User: The target is human thioredoxin-related transmembrane protein 1, thioredoxin domain: RRSNVRVITDENWRELLEGDWMIEFYAPWCPACQNLQPEWESFAEWGEDLEVNIAKVDVTEQPGLSGRFIITALPTIYHCKDGEFRRYQGPRTKKDFINFISDKEW

The starting antibody Fv, numbered sequentially along each chain, is: VH: QVQLVQSGAEVKKPGASVKVSCKASGYTFDEGAINWMRQAPGQGLEWMGWIIPFAGFRTYADKFQGRVTFTLDTSISTAYMELSRLRSDDTAVYYCARQVGILFPAFIFEEIWGQGTLVTVSS VL: DVVMTQSPLSLPVTLGQPASISCRSSQSLLADDGNNLLHWYLQKPGQSPQLLIYLASNRASGVPDRFSGSGSGTDFTLKISRVEAEDVGVYYCMQNLYEPYTFGQGTKLEIK

The predicted pose of the binder on its target:
């Protein structure tokens, strides 16, 4: 089954300059990131309906991005709109991600 | 040698705005992030937010949302913090600080602070 | 907001003696990757703050080995094995696991 999660890299990060985004910074070996993965994929299925782009960045493969963002722990989740970032600090479930976006808690 | 040099002290009246500059030298300006903090006289430190020079991405602490704006002039490696609708309790020393942190694979944090800019707000 | 509570707030120390400063957070600062996002700063009189310890226990560049940090979760300690005159100032703990980043109230270290 195809993933609805957009992969952001050192080569295409400029896509973040337009639109509304939820972005996960992760590492493949990180247990909390592995636990998040099914919730993140499920959340991404709602992206079109919520008018938000759901993305991930592999910090182990993207030194440009991981060295330039404030990533203090993994996973780190940001909402981004119009160049303003807000760290998502709520529960890491599909329901809570959807509520965060639909209630405009950012 | 990495340095952040801030603009000089300012005296403002309530309701005015102030714009503090933070000029970077000795490193590639688009590497790392610029954090802004303030310290009221005799008080502790308060974080105001950050800006990432390579793309202008920023965040503002909720307390300052709507009153603070971070901007850049990358041609002169300078970051700016503008605080509007000043009140007497905005009297503080304002600091910029550059953070370069690479969490993976190595946890190397470097952080350099500017010298501070005293902003006094009085009637 | 994560509340950072330091003790003591005032710490007079005899030159050459050890000193210890406690920092307690209202939420765990232990991230899922095993790092504690707790940092220590020293603000010497008339100067801007300087990073002293990062990630609870790592000394920043140029910091003497008489400074050490320890702790995990909600309880952290900064120790100075032998206080020198240049150590005078206000010590702050800071967390950056949660936004807004927050600082402790400060501990003023004095020689007496």

Advisor: All structures and outcomes here are computed predictions, untested by experiment.

User: How does heavy p.Ala33Tyr + p.Ile52Thr + p.Phe57Ser + light p.Tyr98Gln compare with this starting parent in affinity?

Advisor: It is predicted to fall short. Heavy Phe57 covers target Leu16, Leu17, Phe69, Gly83 and Phe85, whereas serine only hydrogen-bonds to the Phe85 backbone. The pose shifts, heavy 52 trades target Arg68 and Phe69 for Ile70, which heavy 33 still touches, and light 98 loses its faint contacts. Losing the aromatic cover plausibly hurts, but no substitution is isolated.

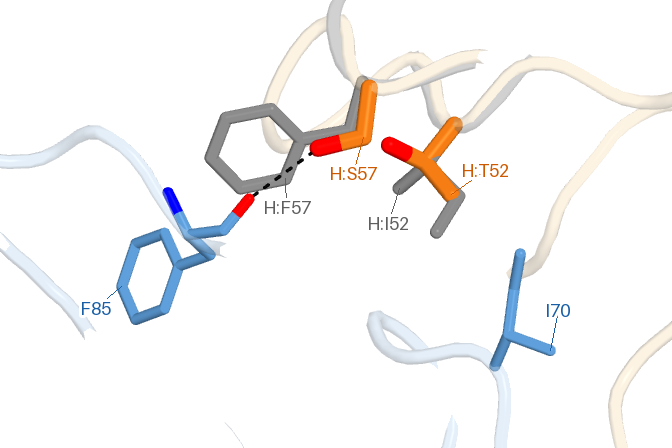
Heavy p.Phe57Ser + p.Ile52Thr near target Ile70 and Phe85, with the parent laid onto the new pose, old side chains gray, new ones orange and target residues blue. The close-ups each come from a single predicted structure, whose polar contacts are dashed; the text counts only contacts that most of the models share.

User: How does light p.Tyr98His change affinity?

Advisor: The prediction is little change, so the parent stays. Either ring only grazes target Arg87 and Gln89, which may explain the tolerance.

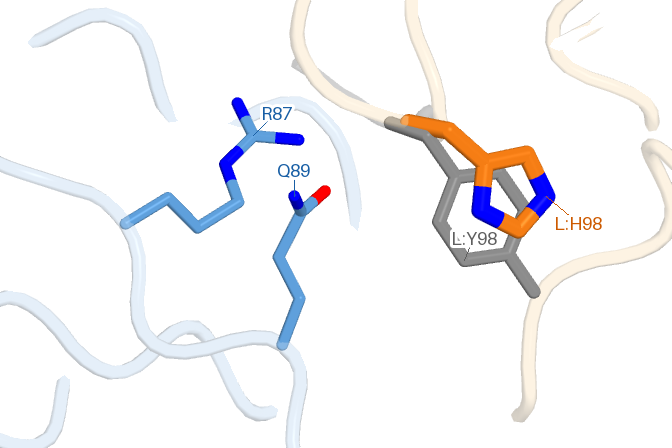
Light p.Tyr98His beside target Arg87 and Gln89.

User: Is the target bound less tightly after light p.Asn96Ser?

Advisor: Yes, less tightly, as modelled. In CDR-L3, asparagine lies against target Thr72 and makes backbone hydrogen bonds to Thr72 and Arg87. Serine keeps only the Arg87 bond, perhaps because a shorter side chain seats the loop less well.

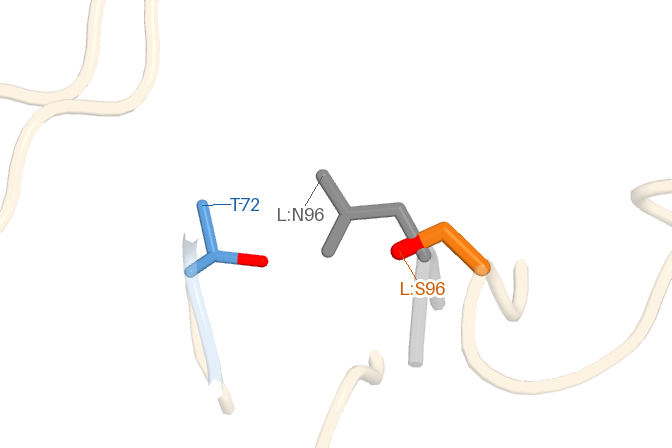
Light p.Asn96Ser beside target Thr72.

User: How does heavy p.Ile52Val compare with the parent?

Advisor: It matches closely in predicted affinity and is not kept. Isoleucine in CDR-H2 rests on target Arg68 and Phe69, while the smaller valine hardly reaches Arg68, so that packing appears dispensable here.

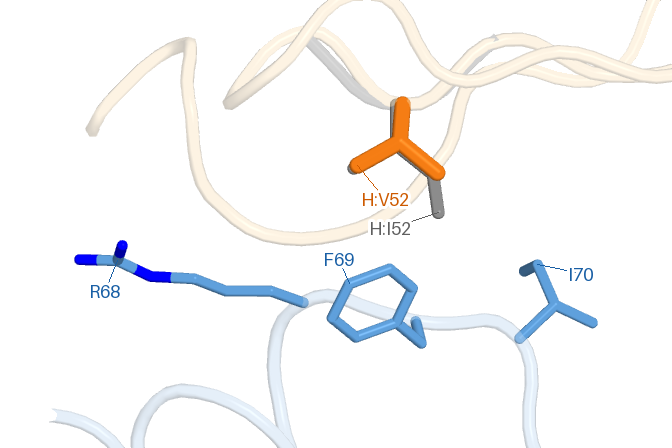
Heavy p.Ile52Val with target Arg68, Phe69 and Ile70.

User: What does heavy p.Phe54Ile do to affinity?

Advisor: It raises predicted affinity slightly, and this candidate becomes the parent. Both hydrophobic side chains meet target Trp13, Arg68 and Phe69. Heavy Asp30 gains a backbone hydrogen bond to target Arg68, but the contacts give no clear cause.

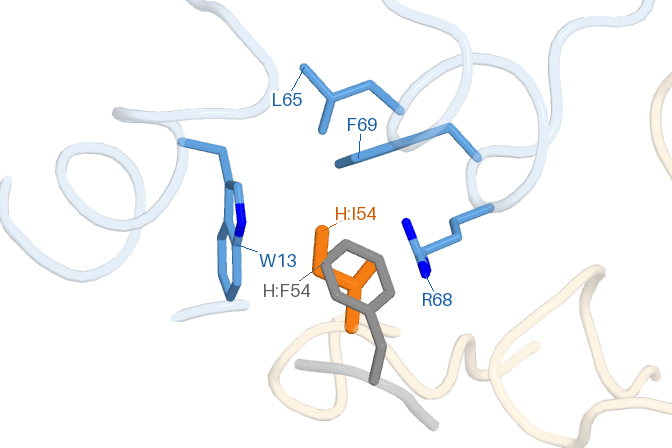
Heavy p.Phe54Ile among target Trp13, Leu65, Arg68 and Phe69.

User: Does heavy p.Ala33Trp loosen binding?

Advisor: Yes, binding is expected to weaken. Like alanine, tryptophan touches target Ile70, but heavy Ile54 loses target Phe69 and heavy Phe104 loses target Trp29. A bulky ring in CDR-H1 may disturb the fit of neighboring loops.

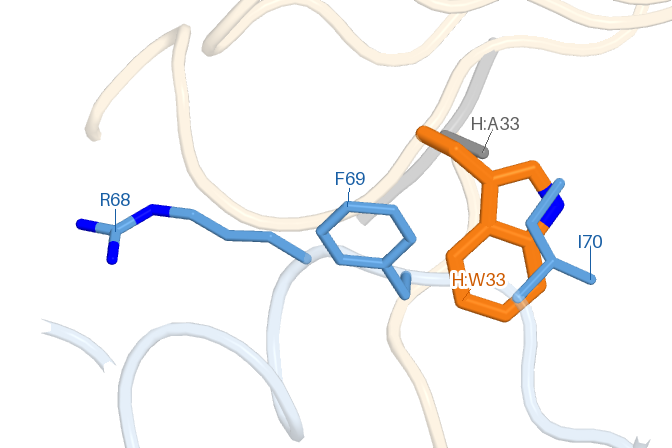
Heavy p.Ala33Trp with target Arg68, Phe69 and Ile70.

User: Where does heavy p.Glu31Gly + p.Ile52Ala + p.Ile54Phe + p.Ile102Thr stand against the parent?

Advisor: It falls far short in predicted affinity. Heavy 52 and 54 both let go of target Phe69, and heavy Asp30 loses its salt bridge to target Arg68. Heavy 31 and 102 make little contact before or after. Thinner hydrophobic packing may contribute, though the effects cannot be separated.

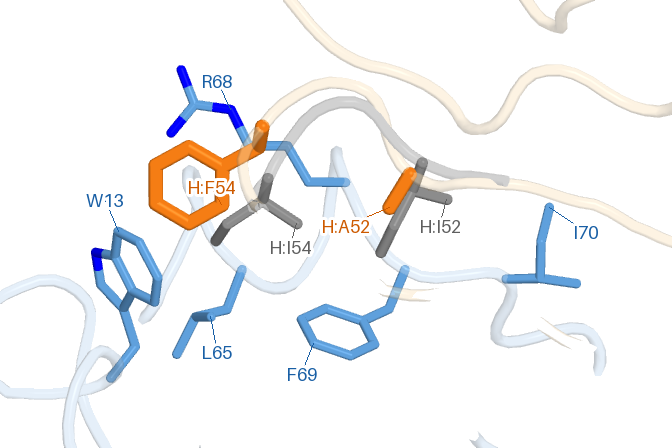
Heavy p.Ile54Phe + p.Ile52Ala near target Trp13, Arg68 and Phe69.

User: How does heavy p.Arg58Val affect affinity?

Advisor: Computed affinity hardly moves, and arginine stays. Valine gives up the side-chain hydrogen bonds to the target backbone at Asp82 and Gly83, but retains main-chain pairing with Gly83 and Phe85 and contact with Glu84. The pose shifts, and new CDR-H1 contacts with target Pro63 and Ser66 may compensate.

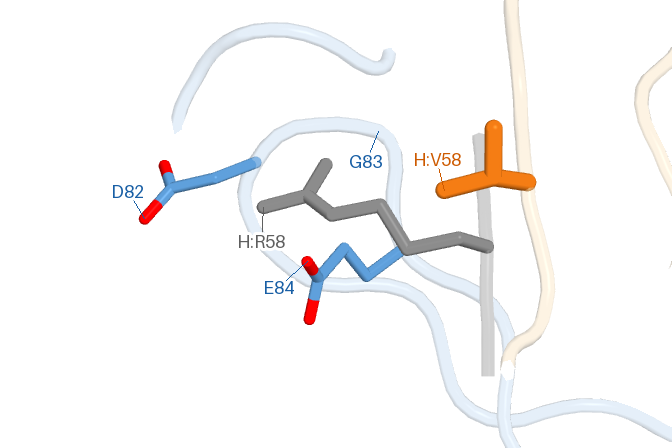
Heavy p.Arg58Val beside target Asp82, Gly83 and Glu84.

User: Is binding weaker after heavy p.Ala33Thr?

Advisor: No, it is predicted to be tighter, making this the parent. Alanine's contact with target Ile70 gives way to a hydrogen bond to the Arg68 backbone, while heavy Leu103 and Phe109 take up Ile70. Threonine probably suits this spot by offering a hydroxyl with little bulk.

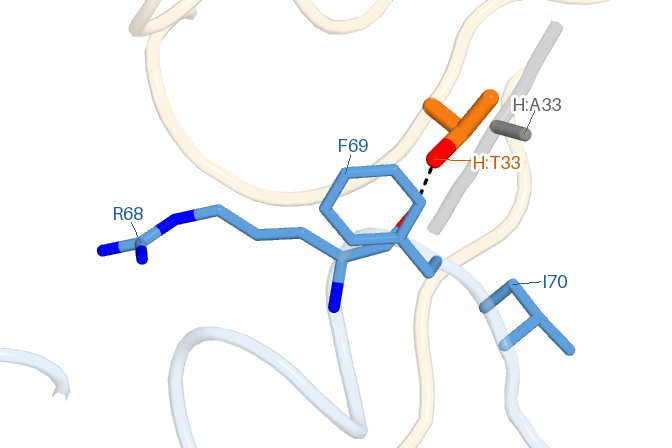
Heavy p.Ala33Thr with target Arg68, Phe69 and Ile70.

User: How does the reversion, heavy p.Ile54Phe, compare with this parent?

Advisor: It is a close match in modelled affinity, so isoleucine stays. Phenylalanine keeps target Trp13 and Arg68 and adds Leu65. This patch seems to accept either large hydrophobic side chain.

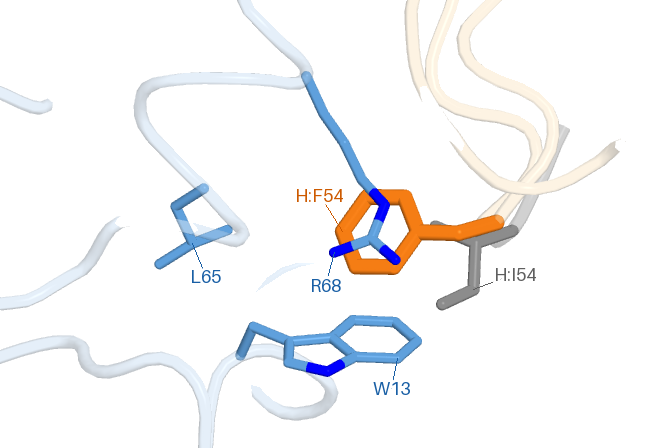
Heavy p.Ile54Phe among target Trp13, Leu65 and Arg68.

User: How does light p.Asn96Gln change affinity?

Advisor: It lowers predicted affinity sharply. The backbone hydrogen bond to target Arg87 disappears, and glutamine merely brushes Ile70. Heavy Trp50 also loses target Tyr78, and heavy Phe57 loses target Phe69 and Gly83, suggesting that the extra length unsettles the wider interface in this parent.

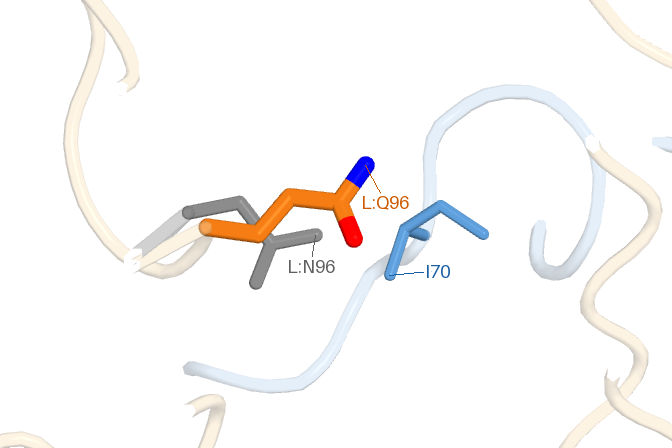
Light p.Asn96Gln near target Ile70, with the parent laid onto the new pose.

User: Is the target held less tightly with heavy p.Ile52Leu + p.Ile54Phe + p.Gly101Ile + light p.Asn96Gln?

Advisor: No, about equally tightly by prediction, and the parent stays. Heavy Leu52 keeps target Phe69 but drops Arg68, and heavy Phe54 adds Phe69. Heavy Ile101 rests on target Ile70 and Thr72, where glycine offered little, and light Gln96 swaps the bond to target Arg87 for contact with Thr72. Together, the heavy substitutions appear to offset glutamine's cost.

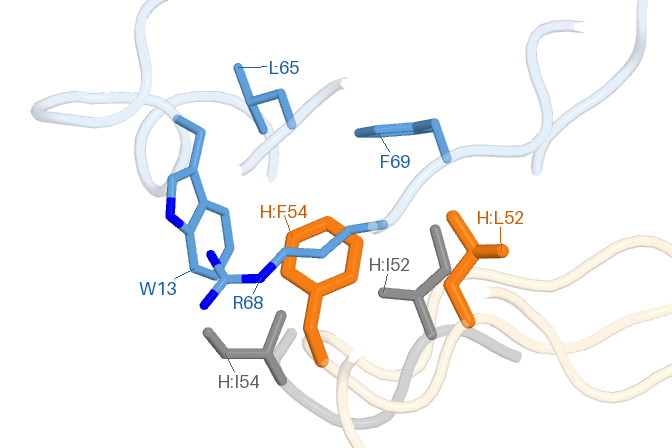
Heavy p.Ile54Phe + p.Ile52Leu with target Trp13, Leu65, Arg68 and Phe69.

User: How does heavy p.Arg58Asn measure up to the parent?

Advisor: It falls short in computed affinity. Main-chain pairing with target Gly83 and Phe85 survives, but arginine's side-chain bonds and its packing against Gly83 and Glu84 go. Unlike valine, asparagine loses Glu84, as does heavy Tyr60, and little is gained elsewhere, which may explain the difference.

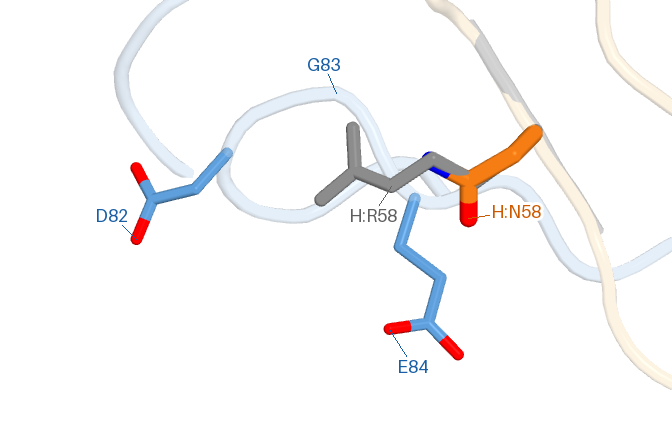
Heavy p.Arg58Asn beside target Asp82, Gly83 and Glu84.

User: What happens to affinity with heavy p.Ile52Leu + p.Ile54Phe + p.Gly101Ile + light p.Ala31Ser?

Advisor: It is predicted to rise, and this candidate becomes the parent. Heavy Leu52 keeps only target Phe69, while heavy Phe54 adds target Leu65 and Phe69 to Trp13 and Arg68. Heavy Ile101 skims more of the target than glycine, light Ser31 eases off target Ala73, and heavy Thr33 trades its hydrogen bond for contact with target Ile70. Better hydrophobic fit with light Asn96 retained is a plausible reason, but no single substitution earns the credit.

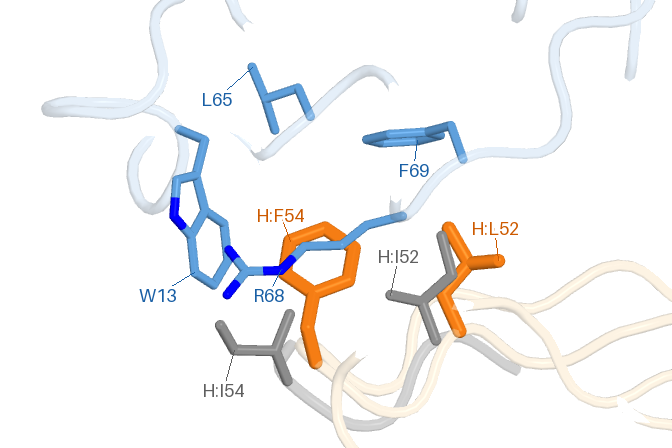
Heavy p.Ile54Phe + p.Ile52Leu among target Trp13, Leu65, Arg68 and Phe69.

User: Does light p.Asp33Tyr weaken binding?

Advisor: Yes, modelled binding is weaker. Tyrosine preserves aspartate's hydrogen bond to the target Leu74 backbone and adds packing against Trp29, Cys30, Pro31 and Leu74. However, light Asp32 loses target Ala32, heavy Trp50 loses target Ile70, and heavy Phe104 loses target Thr60. Accommodating the ring may cost more than it brings.

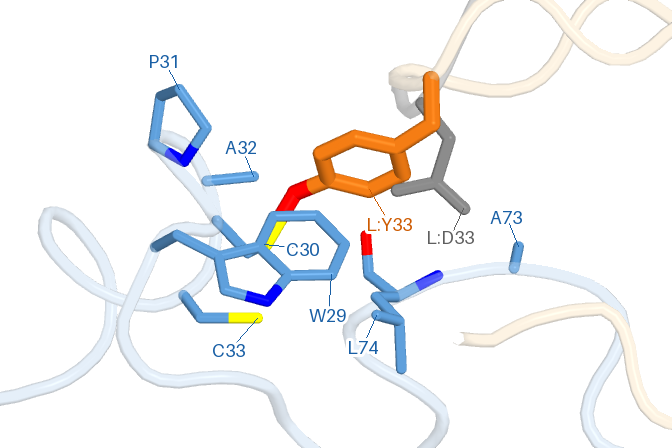
Light p.Asp33Tyr near target Trp29, Cys30, Pro31 and Leu74.

User: Which candidate is best overall?

Advisor: The one carrying heavy p.Ala33Thr + p.Ile52Leu + p.Gly101Ile + light p.Ala31Ser, with heavy 54 back at phenylalanine. It is predicted to bind far better than the start, with a confidently modelled interface.

Its sequence is: VH: QVQLVQSGAEVKKPGASVKVSCKASGYTFDEGTINWMRQAPGQGLEWMGWILPFAGFRTYADKFQGRVTFTLDTSISTAYMELSRLRSDDTAVYYCARQVIILFPAFIFEEIWGQGTLVTVSS VL: DVVMTQSPLSLPVTLGQPASISCRSSQSLLSDDGNNLLHWYLQKPGQSPQLLIYLASNRASGVPDRFSGSGSGTDFTLKISRVEAEDVGVYYCMQNLYEPYTFGQGTKLEIK

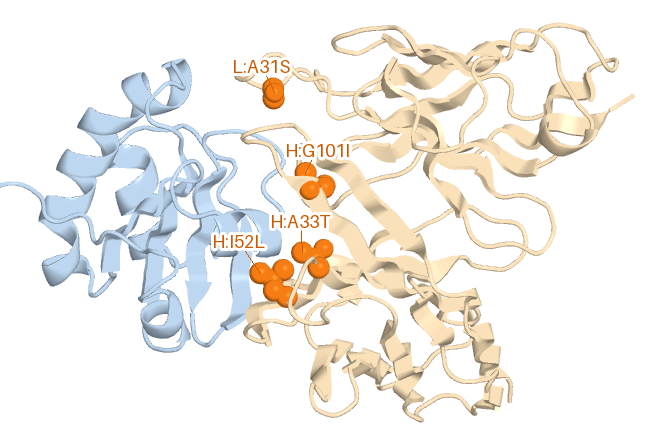
The whole final complex, with the target pale blue, the binder pale orange and side chains that differ from the start as orange spheres.

User: What does this target want from a binder?

Advisor: The predictions favor a hydrophobic CDR-H2. Heavy Trp50 and Phe57, an aliphatic residue at 52, and phenylalanine or isoleucine at 54 cover the target surface around Trp13, Phe69, Ile70 and Phe85. Heavy 58 pairs with the target backbone, with arginine or valine preferred to asparagine. Compact threonine suits heavy 33, while heavy Leu52, heavy Ile101 and light Ser31 are supported only as a group.

In the light chain, the predictions favor Asn96 by target Thr72 and Asp33 by target Leu74. The final model also has salt bridges from light Asp32, light Glu99 and heavy Asp62 to target Arg92, Arg87 and Arg86, respectively, and sets heavy Leu103 and Phe104 against target Ile71 and Trp29, though no candidate varies these.

They argue against large rings at position 33 of either chain, lone changes of light Asn96 to serine or glutamine and, less certainly, very small residues at heavy 52 or 57. Extra contacts from one side chain appear useful only when the surrounding loops keep their fit.